# Nanobody swaps against a DksA/TraR zinc finger protein

The target was a DksA/TraR C4-type zinc finger domain-containing protein from Candidatus Woykebacteria. The modelled site combined helices rich in charged residues with a hydrophobic patch around a loop.

Target sequence: MEELKKQLLEEEQDLEKQLAIYKSEDSLLATDQNIANTFEDDVTDAEVHDRIVAIRSELKRRRAEVREALAKIDKGTYGVCDSCGKKIGKDRLAAFPSAEFCFECEQKRK

Starting nanobody (VHH): EVQLVESGGGVVQPGGSLRLSCVASRILIIVNEFAWYRQTPGNQRDWLATIYIGGRATYADSVKGRFTVSRDNAKNTVYLQMNSLRPEDTALYYCRDPRYSYWGQGTLVTVSS

Predicted starting complex, target first:
Amino acid sequence: MEELKKQLLEEEQDLEKQLAIYKSEDSLLATDQNIANTFEDDVTDAEVHDRIVAIRSELKRRRAEVREALAKIDKGTYGVCDSCGKKIGKDRLAAFPSAEFCFECEQKRK
Amino acid sequence: EVQLVESGGGVVQPGGSLRLSCVASRILIIVNEFAWYRQTPGNQRDWLATIYIGGRATYADSVKGRFTVSRDNAKNTVYLQMNSLRPEDTALYYCRDPRYSYWGQGTLVTVSS
């Protein structure tokens, strides 16, 4: 339990660092959008912005999953599948500490 | 459709090294975790290592210190560097996105004199 909590705290820290990096890059694009006045430069900036937004959206979703797993540890409900209520296998939690679903329920979600 | 393609397997002598590759399509490695597994005949797949978003990795005790996982975001590729190989490392090796249950086809590693 303590080792899994340690891994989750490290994963949360990693996600915060990545979110800050992509937020900073987006802000720099907004600051610089009047520097290059060619049509292709403007299109390129919009495409990069859209990609950053998509990346940040997925990173936020992953952060929420990690934070939920940490909250479950505090509540004493960690390792219980959110879909079927069964315990998530130890091998799955070793490989993926933030798992919300057991392997079987995760497959059904595809 | 998401595809994971492993490569780099082969025959190597004990004490040798191999680097396996896992090329991902239609899934971005920069926003997903990936894990390496192996399987011997008649046995379940064993977890070996996970690489997390941001590049940090965890390892099973059986391979810690000998195997290193890494990635190349530009190539959308995850690697498994295997050093000090032993005959018991002979197996079919898979990469996997542990969140979405996608499996690759596997690449065979044989460690034999």

All structures and binding outcomes here were computed predictions, not measurements. Each candidate was built on the reference, meaning the best design up to that point. Numbering is sequential along each chain and follows no antibody scheme.

## Candidate 1

Introducing Ser101→Lys/Tyr102→Gln into CDR3 lowered the predicted affinity. Lys101 kept serine's packing on target Gln107 and hydrogen-bonded to the target's Glu106 backbone, while Gln102 only grazed target Lys110. These contacts did not explain the loss.

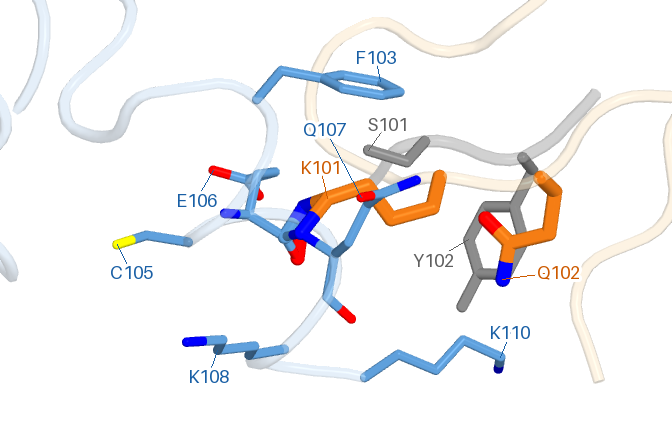
Ser101→Lys/Tyr102→Gln near target Glu106, Gln107 and Lys110, with old side chains gray, new ones orange and target residues blue. Only one of the repeated predictions is pictured each time, with dashes for its possible hydrogen bonds; the text goes by what most predictions agree on, which may be fewer bonds.

## Candidate 2

Against the reference, Arg56→Gln was predicted to give a far poorer binder. This CDR2 arginine had hydrogen-bonded to target Gln7 and formed salt bridges with target Glu10 and Asp14. The variant could not be placed reliably, plausibly because a neutral amide cannot replace that charge pairing.

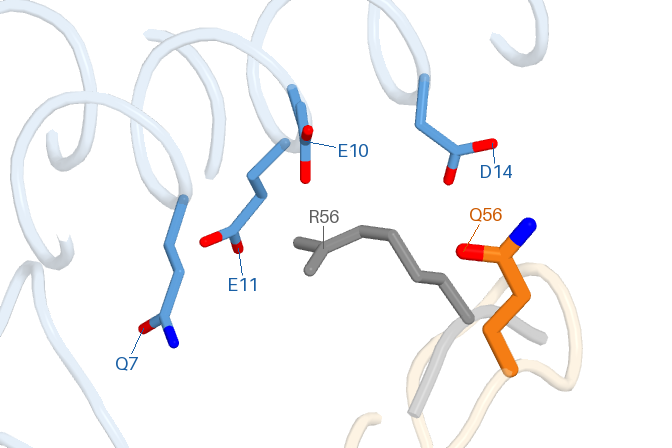
Arg56→Gln beside target Gln7, Glu10, Glu11 and Asp14.

## Candidate 3

Modelling Gly54→Ser in CDR2 suggested poorer binding. Glycine had brushed target Gln18, whereas serine rested on target Asp14, and binder Ile30 lost contact with target Ile55. The loop may have needed glycine's backbone freedom.

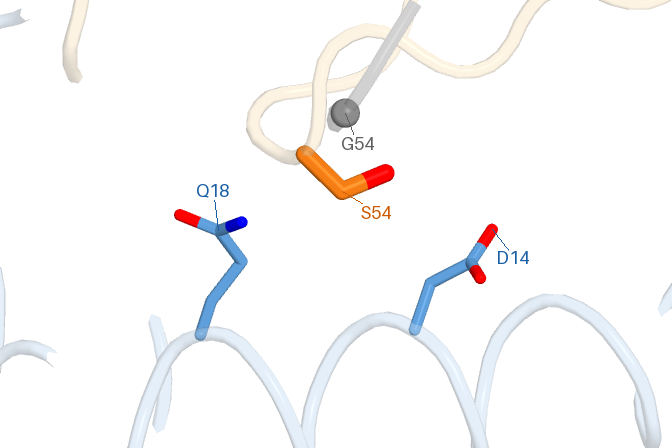
Gly54→Ser near target Asp14 and Gln18.

## Candidate 4

Carrying Arg56→Gly/Arg99→Trp, the binder was predicted to interact far more weakly than the reference, and no trustworthy pose emerged. The swaps removed both the CDR2 arginine and the CDR3 arginine that had paired with target Glu65, so their costs could not be separated.

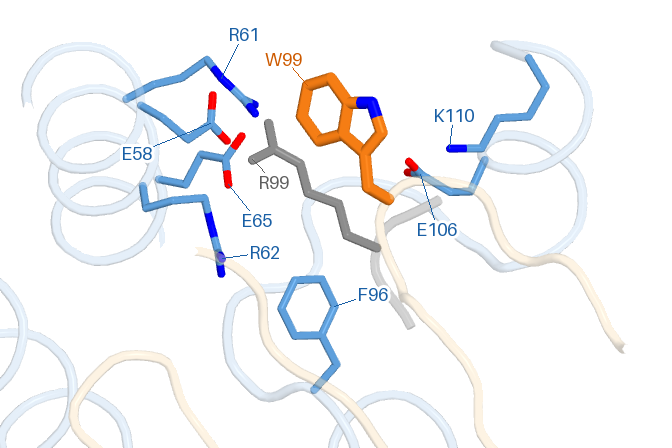
Arg99→Trp, overlaid on the earlier pose, near target Arg62, Glu65 and Phe96.

## Candidate 5

According to the prediction, Ile53→Leu/Arg96→Ser made the binder worse at holding the target. In CDR2, leucine kept isoleucine's contacts with target Leu15, Leu59 and Arg62. In CDR3, serine lost arginine's packing on target Phe103, a possible cause, though neither swap was tried alone.

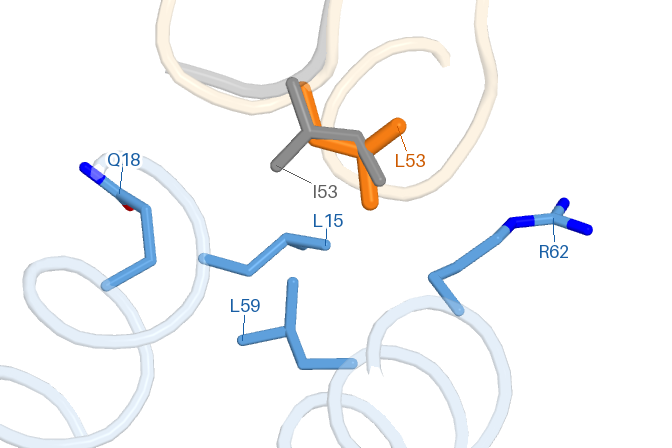
Ile53→Leu among target Leu15, Leu59 and Arg62.

## Candidate 6

Introducing Val31→Thr into CDR1 raised the predicted affinity, and this became the reference. Threonine packed on target Ile55, Glu58 and Leu59 just as valine had. A similarly shaped but more polar side chain may have suited this partly charged surface, although no new hydrogen bond appeared.

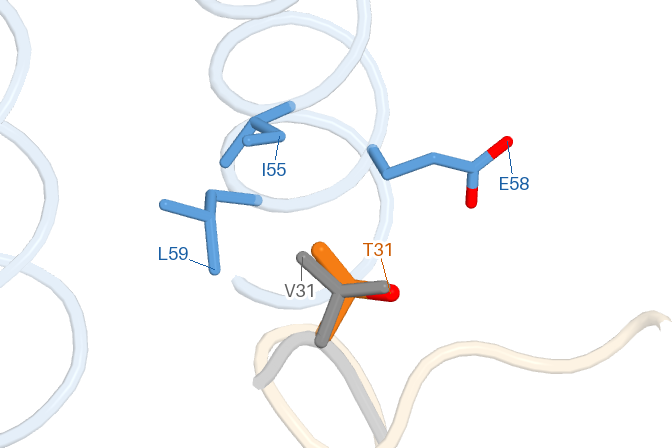
Val31→Thr against target Ile55, Glu58 and Leu59.

## Candidate 7

Against the reference, Tyr52→Phe was predicted to give a better binder, and it was carried forward. Either ring at this CDR2 position lay against target Glu11 and Pro97. Dropping the hydroxyl may have spared the cost of burying a polar group, but the contacts showed no difference.

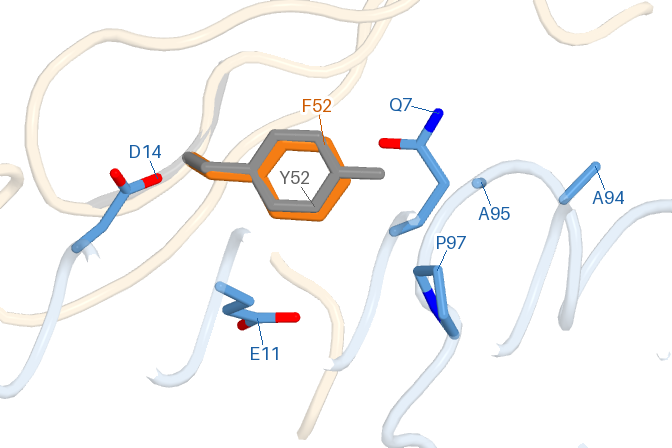
Tyr52→Phe beside target Glu11 and Pro97.

## Candidate 8

Modelling Leu28→Asp in CDR1 suggested poorer binding. Leucine had made no lasting contact, and aspartate gained a salt bridge with target Arg51. However, binder Thr50 lost its packing on target Ala95, which may have outweighed that gain.

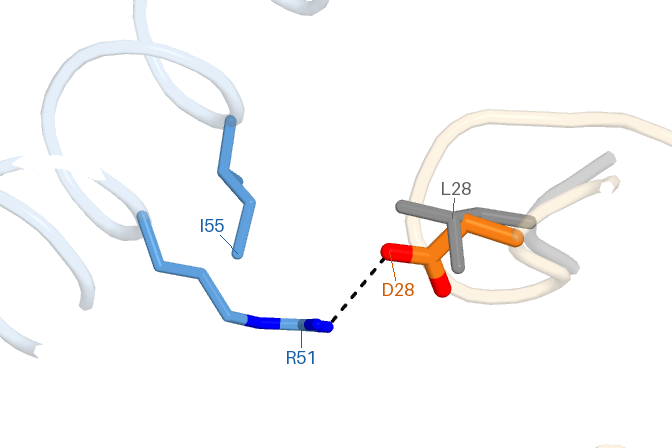
Leu28→Asp near target Arg51 and Ile55.

## Candidate 9

With Arg56→Tyr, the predicted interaction was far weaker than the reference's. Tyrosine packed along target Gln7, Glu10, Glu11 and Asp14, with hydrogen bonds in place of the salt bridges. Covering this acidic patch was apparently no substitute for complementing its charge.

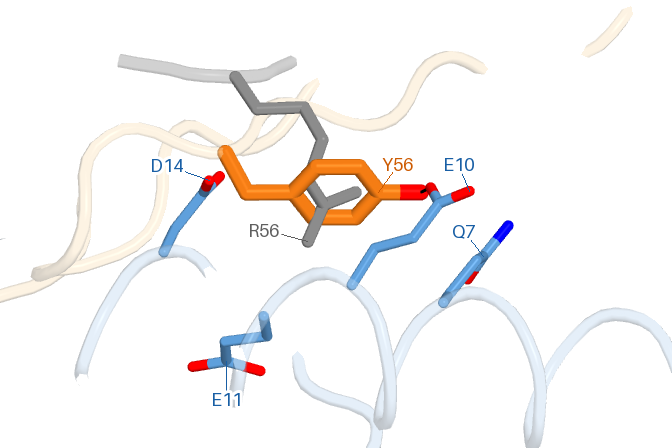
Arg56→Tyr along target Gln7, Glu10, Glu11 and Asp14.

## Candidate 10

According to the prediction, Pro98→Ile in CDR3 left the binder far worse at holding the target. Isoleucine still touched target Phe96, but the backbone hydrogen bond to target Arg92 disappeared. Proline's rigid ring may have held the loop in a suitable shape.

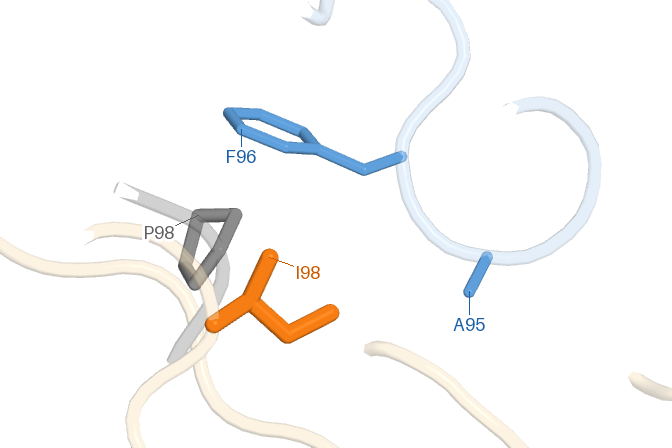
Pro98→Ile beside target Ala95 and Phe96.

## Candidate 11

Introducing Ala35→Val into CDR1 left the predicted affinity about the same, so alanine stayed. Packing on target Phe96 gave way to a light touch on target Ala95, suggesting that a little extra bulk was tolerated without being useful.

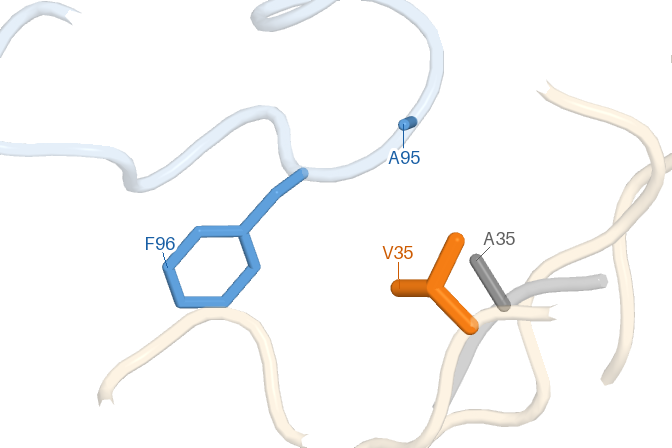
Ala35→Val near target Ala95 and Phe96.

## Candidate 12

Compared with the reference, Arg56→Ser was predicted to make a poorer binder. Serine touched target Glu10 and hydrogen-bonded to target Asp14, but the salt bridges were gone. The penalty was smaller than with glutamine or tyrosine, for reasons the contacts left unclear.

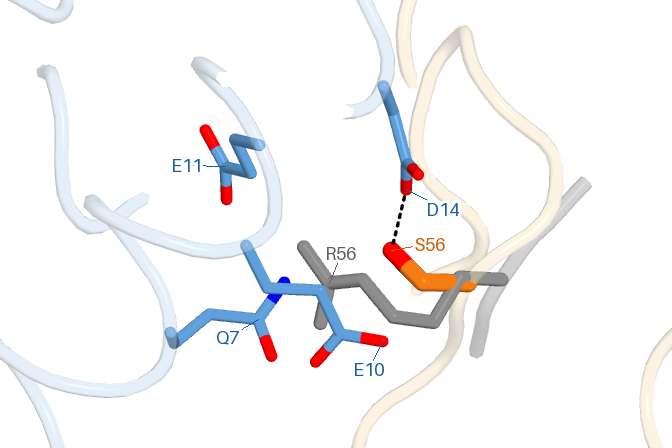
Arg56→Ser facing target Glu10 and Asp14.

## Candidate 13

Modelling Leu28→Asp/Arg96→Tyr suggested better binding, and both swaps entered the reference. Asp28 again paired with target Arg51. Tyr96 kept the packing on target Phe103 while removing a positive charge near target Arg92. Elsewhere, binder Ile30 reached target Tyr22, and binder Arg99 gained a salt bridge with target Glu58.

Since Asp28 alone had hurt this same reference, Tyr96 evidently made the difference, probably by relieving repulsion while preserving packing. Whether Asp28 helped in its company remained untested.

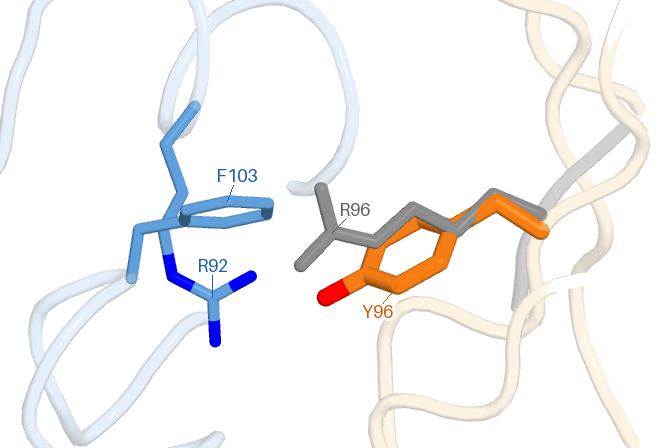
Arg96→Tyr near target Arg92 and Phe103.

## Candidate 14

Carrying Arg56→Pro/Tyr96→Arg, the binder had a far weaker predicted interaction than the reference, with no dependable placement on the target. Proline removed the charge facing target Glu10 and Asp14, while Arg96 presumably brought back the repulsion with target Arg92.

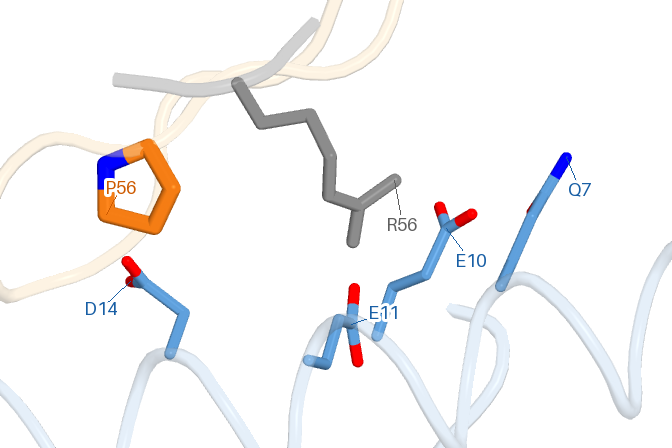
Arg56→Pro with target Gln7, Glu10, Glu11 and Asp14.

## Candidate 15

In the prediction, Glu33→Trp/Phe52→Leu greatly loosened the binder's hold. In CDR1, tryptophan packed on target Arg62 and Phe96 but lacked glutamate's salt bridge to that arginine. In CDR2, leucine kept target Glu11 but no longer reached target Pro97. Either loss could have mattered.

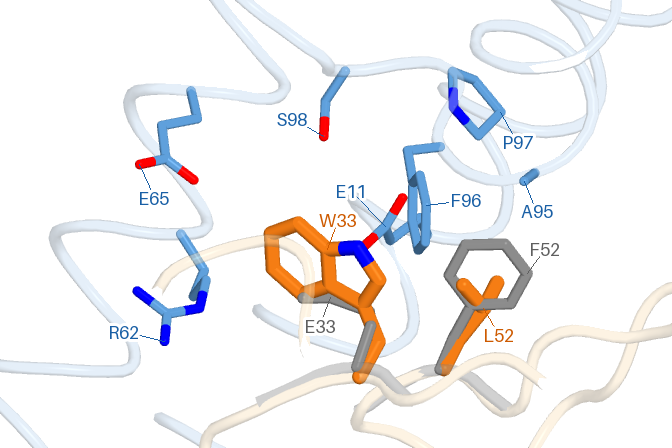
Glu33→Trp/Phe52→Leu near target Glu11, Arg62, Phe96 and Pro97.

## Candidate 16

Introducing Ile53→Leu/Gly54→Arg sharply reduced the predicted affinity and changed the pose. Leu53 met target Val48 and Arg51 instead of Leu15 and Arg62, while Arg54 paired with target Asp45. Leucine had kept its contacts in candidate 5, so replacing glycine was the likelier disruption, though this was not isolated.

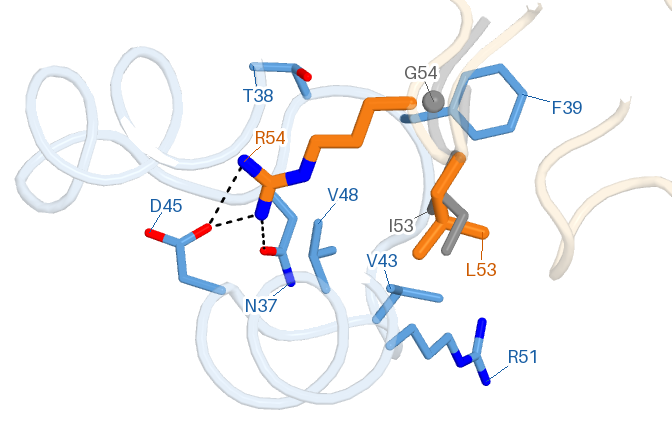
Ile53→Leu/Gly54→Arg near target Phe39, Asp45, Val48 and Arg51, with the old binder overlaid on the new pose.

## Candidate 17

Against the reference, Arg56→Lys/Thr58→Tyr in CDR2 was predicted to give a far poorer binder. Lysine kept the salt bridge to target Glu10 but not to Asp14. Where threonine had only skimmed the surface, Tyr58 packed on target Gln7 and hydrogen-bonded to target Glu10, while binder Trp103 lost target Phe103. Arginine's broad guanidinium group may have spanned the acids better, but tyrosine could have shared the blame.

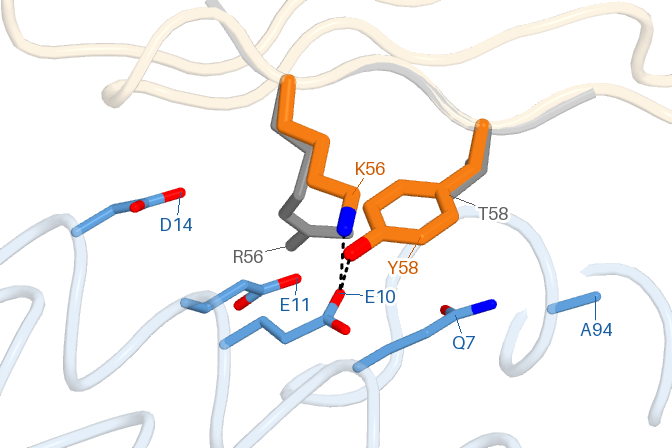
Arg56→Lys/Thr58→Tyr near target Gln7, Glu10 and Asp14.

## What this target wants from a binder

The best design was candidate 13, carrying Leu28→Asp/Val31→Thr/Tyr52→Phe/Arg96→Tyr. It was predicted to bind far better than the start, and its interface was modelled with confidence.

Final sequence: EVQLVESGGGVVQPGGSLRLSCVASRIDIITNEFAWYRQTPGNQRDWLATIFIGGRATYADSVKGRFTVSRDNAKNTVYLQMNSLRPEDTALYYCYDPRYSYWGQGTLVTVSS

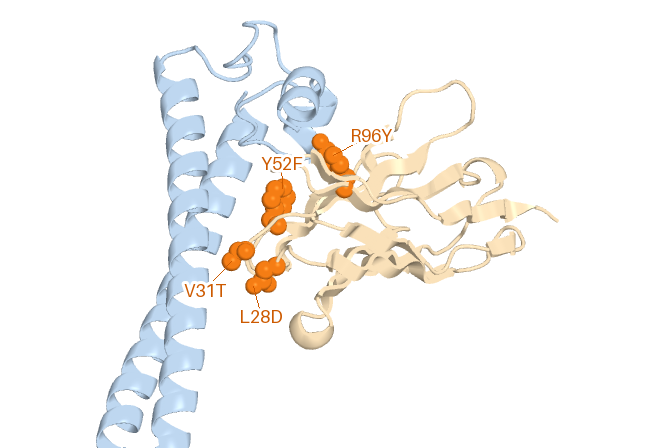
The final complex, with the target pale blue, the binder pale orange and side chains that differ from the start as orange spheres.

The predictions favored matching charges, most clearly arginine at binder position 56 against target Glu10 and Asp14. In the final model, binder Glu33 also paired with target Arg62, and binder Arg99 with target Glu58 and Glu65. Binder Asp28 paired with target Arg51, although that swap was unfavorable alone.

For packing, they favored uncharged aromatic rings, with binder Phe52 on target Pro97 and binder Tyr96 on target Phe103, plus a small polar threonine at binder position 31. Binder Ile53 rested on target Leu15, and the framework's Trp47 and Trp103 covered target Ala94, Ala95 and Phe103.

The predictions argued against replacing binder Arg56, Gly54 or Pro98, and against trading established salt bridges for bulkier side chains.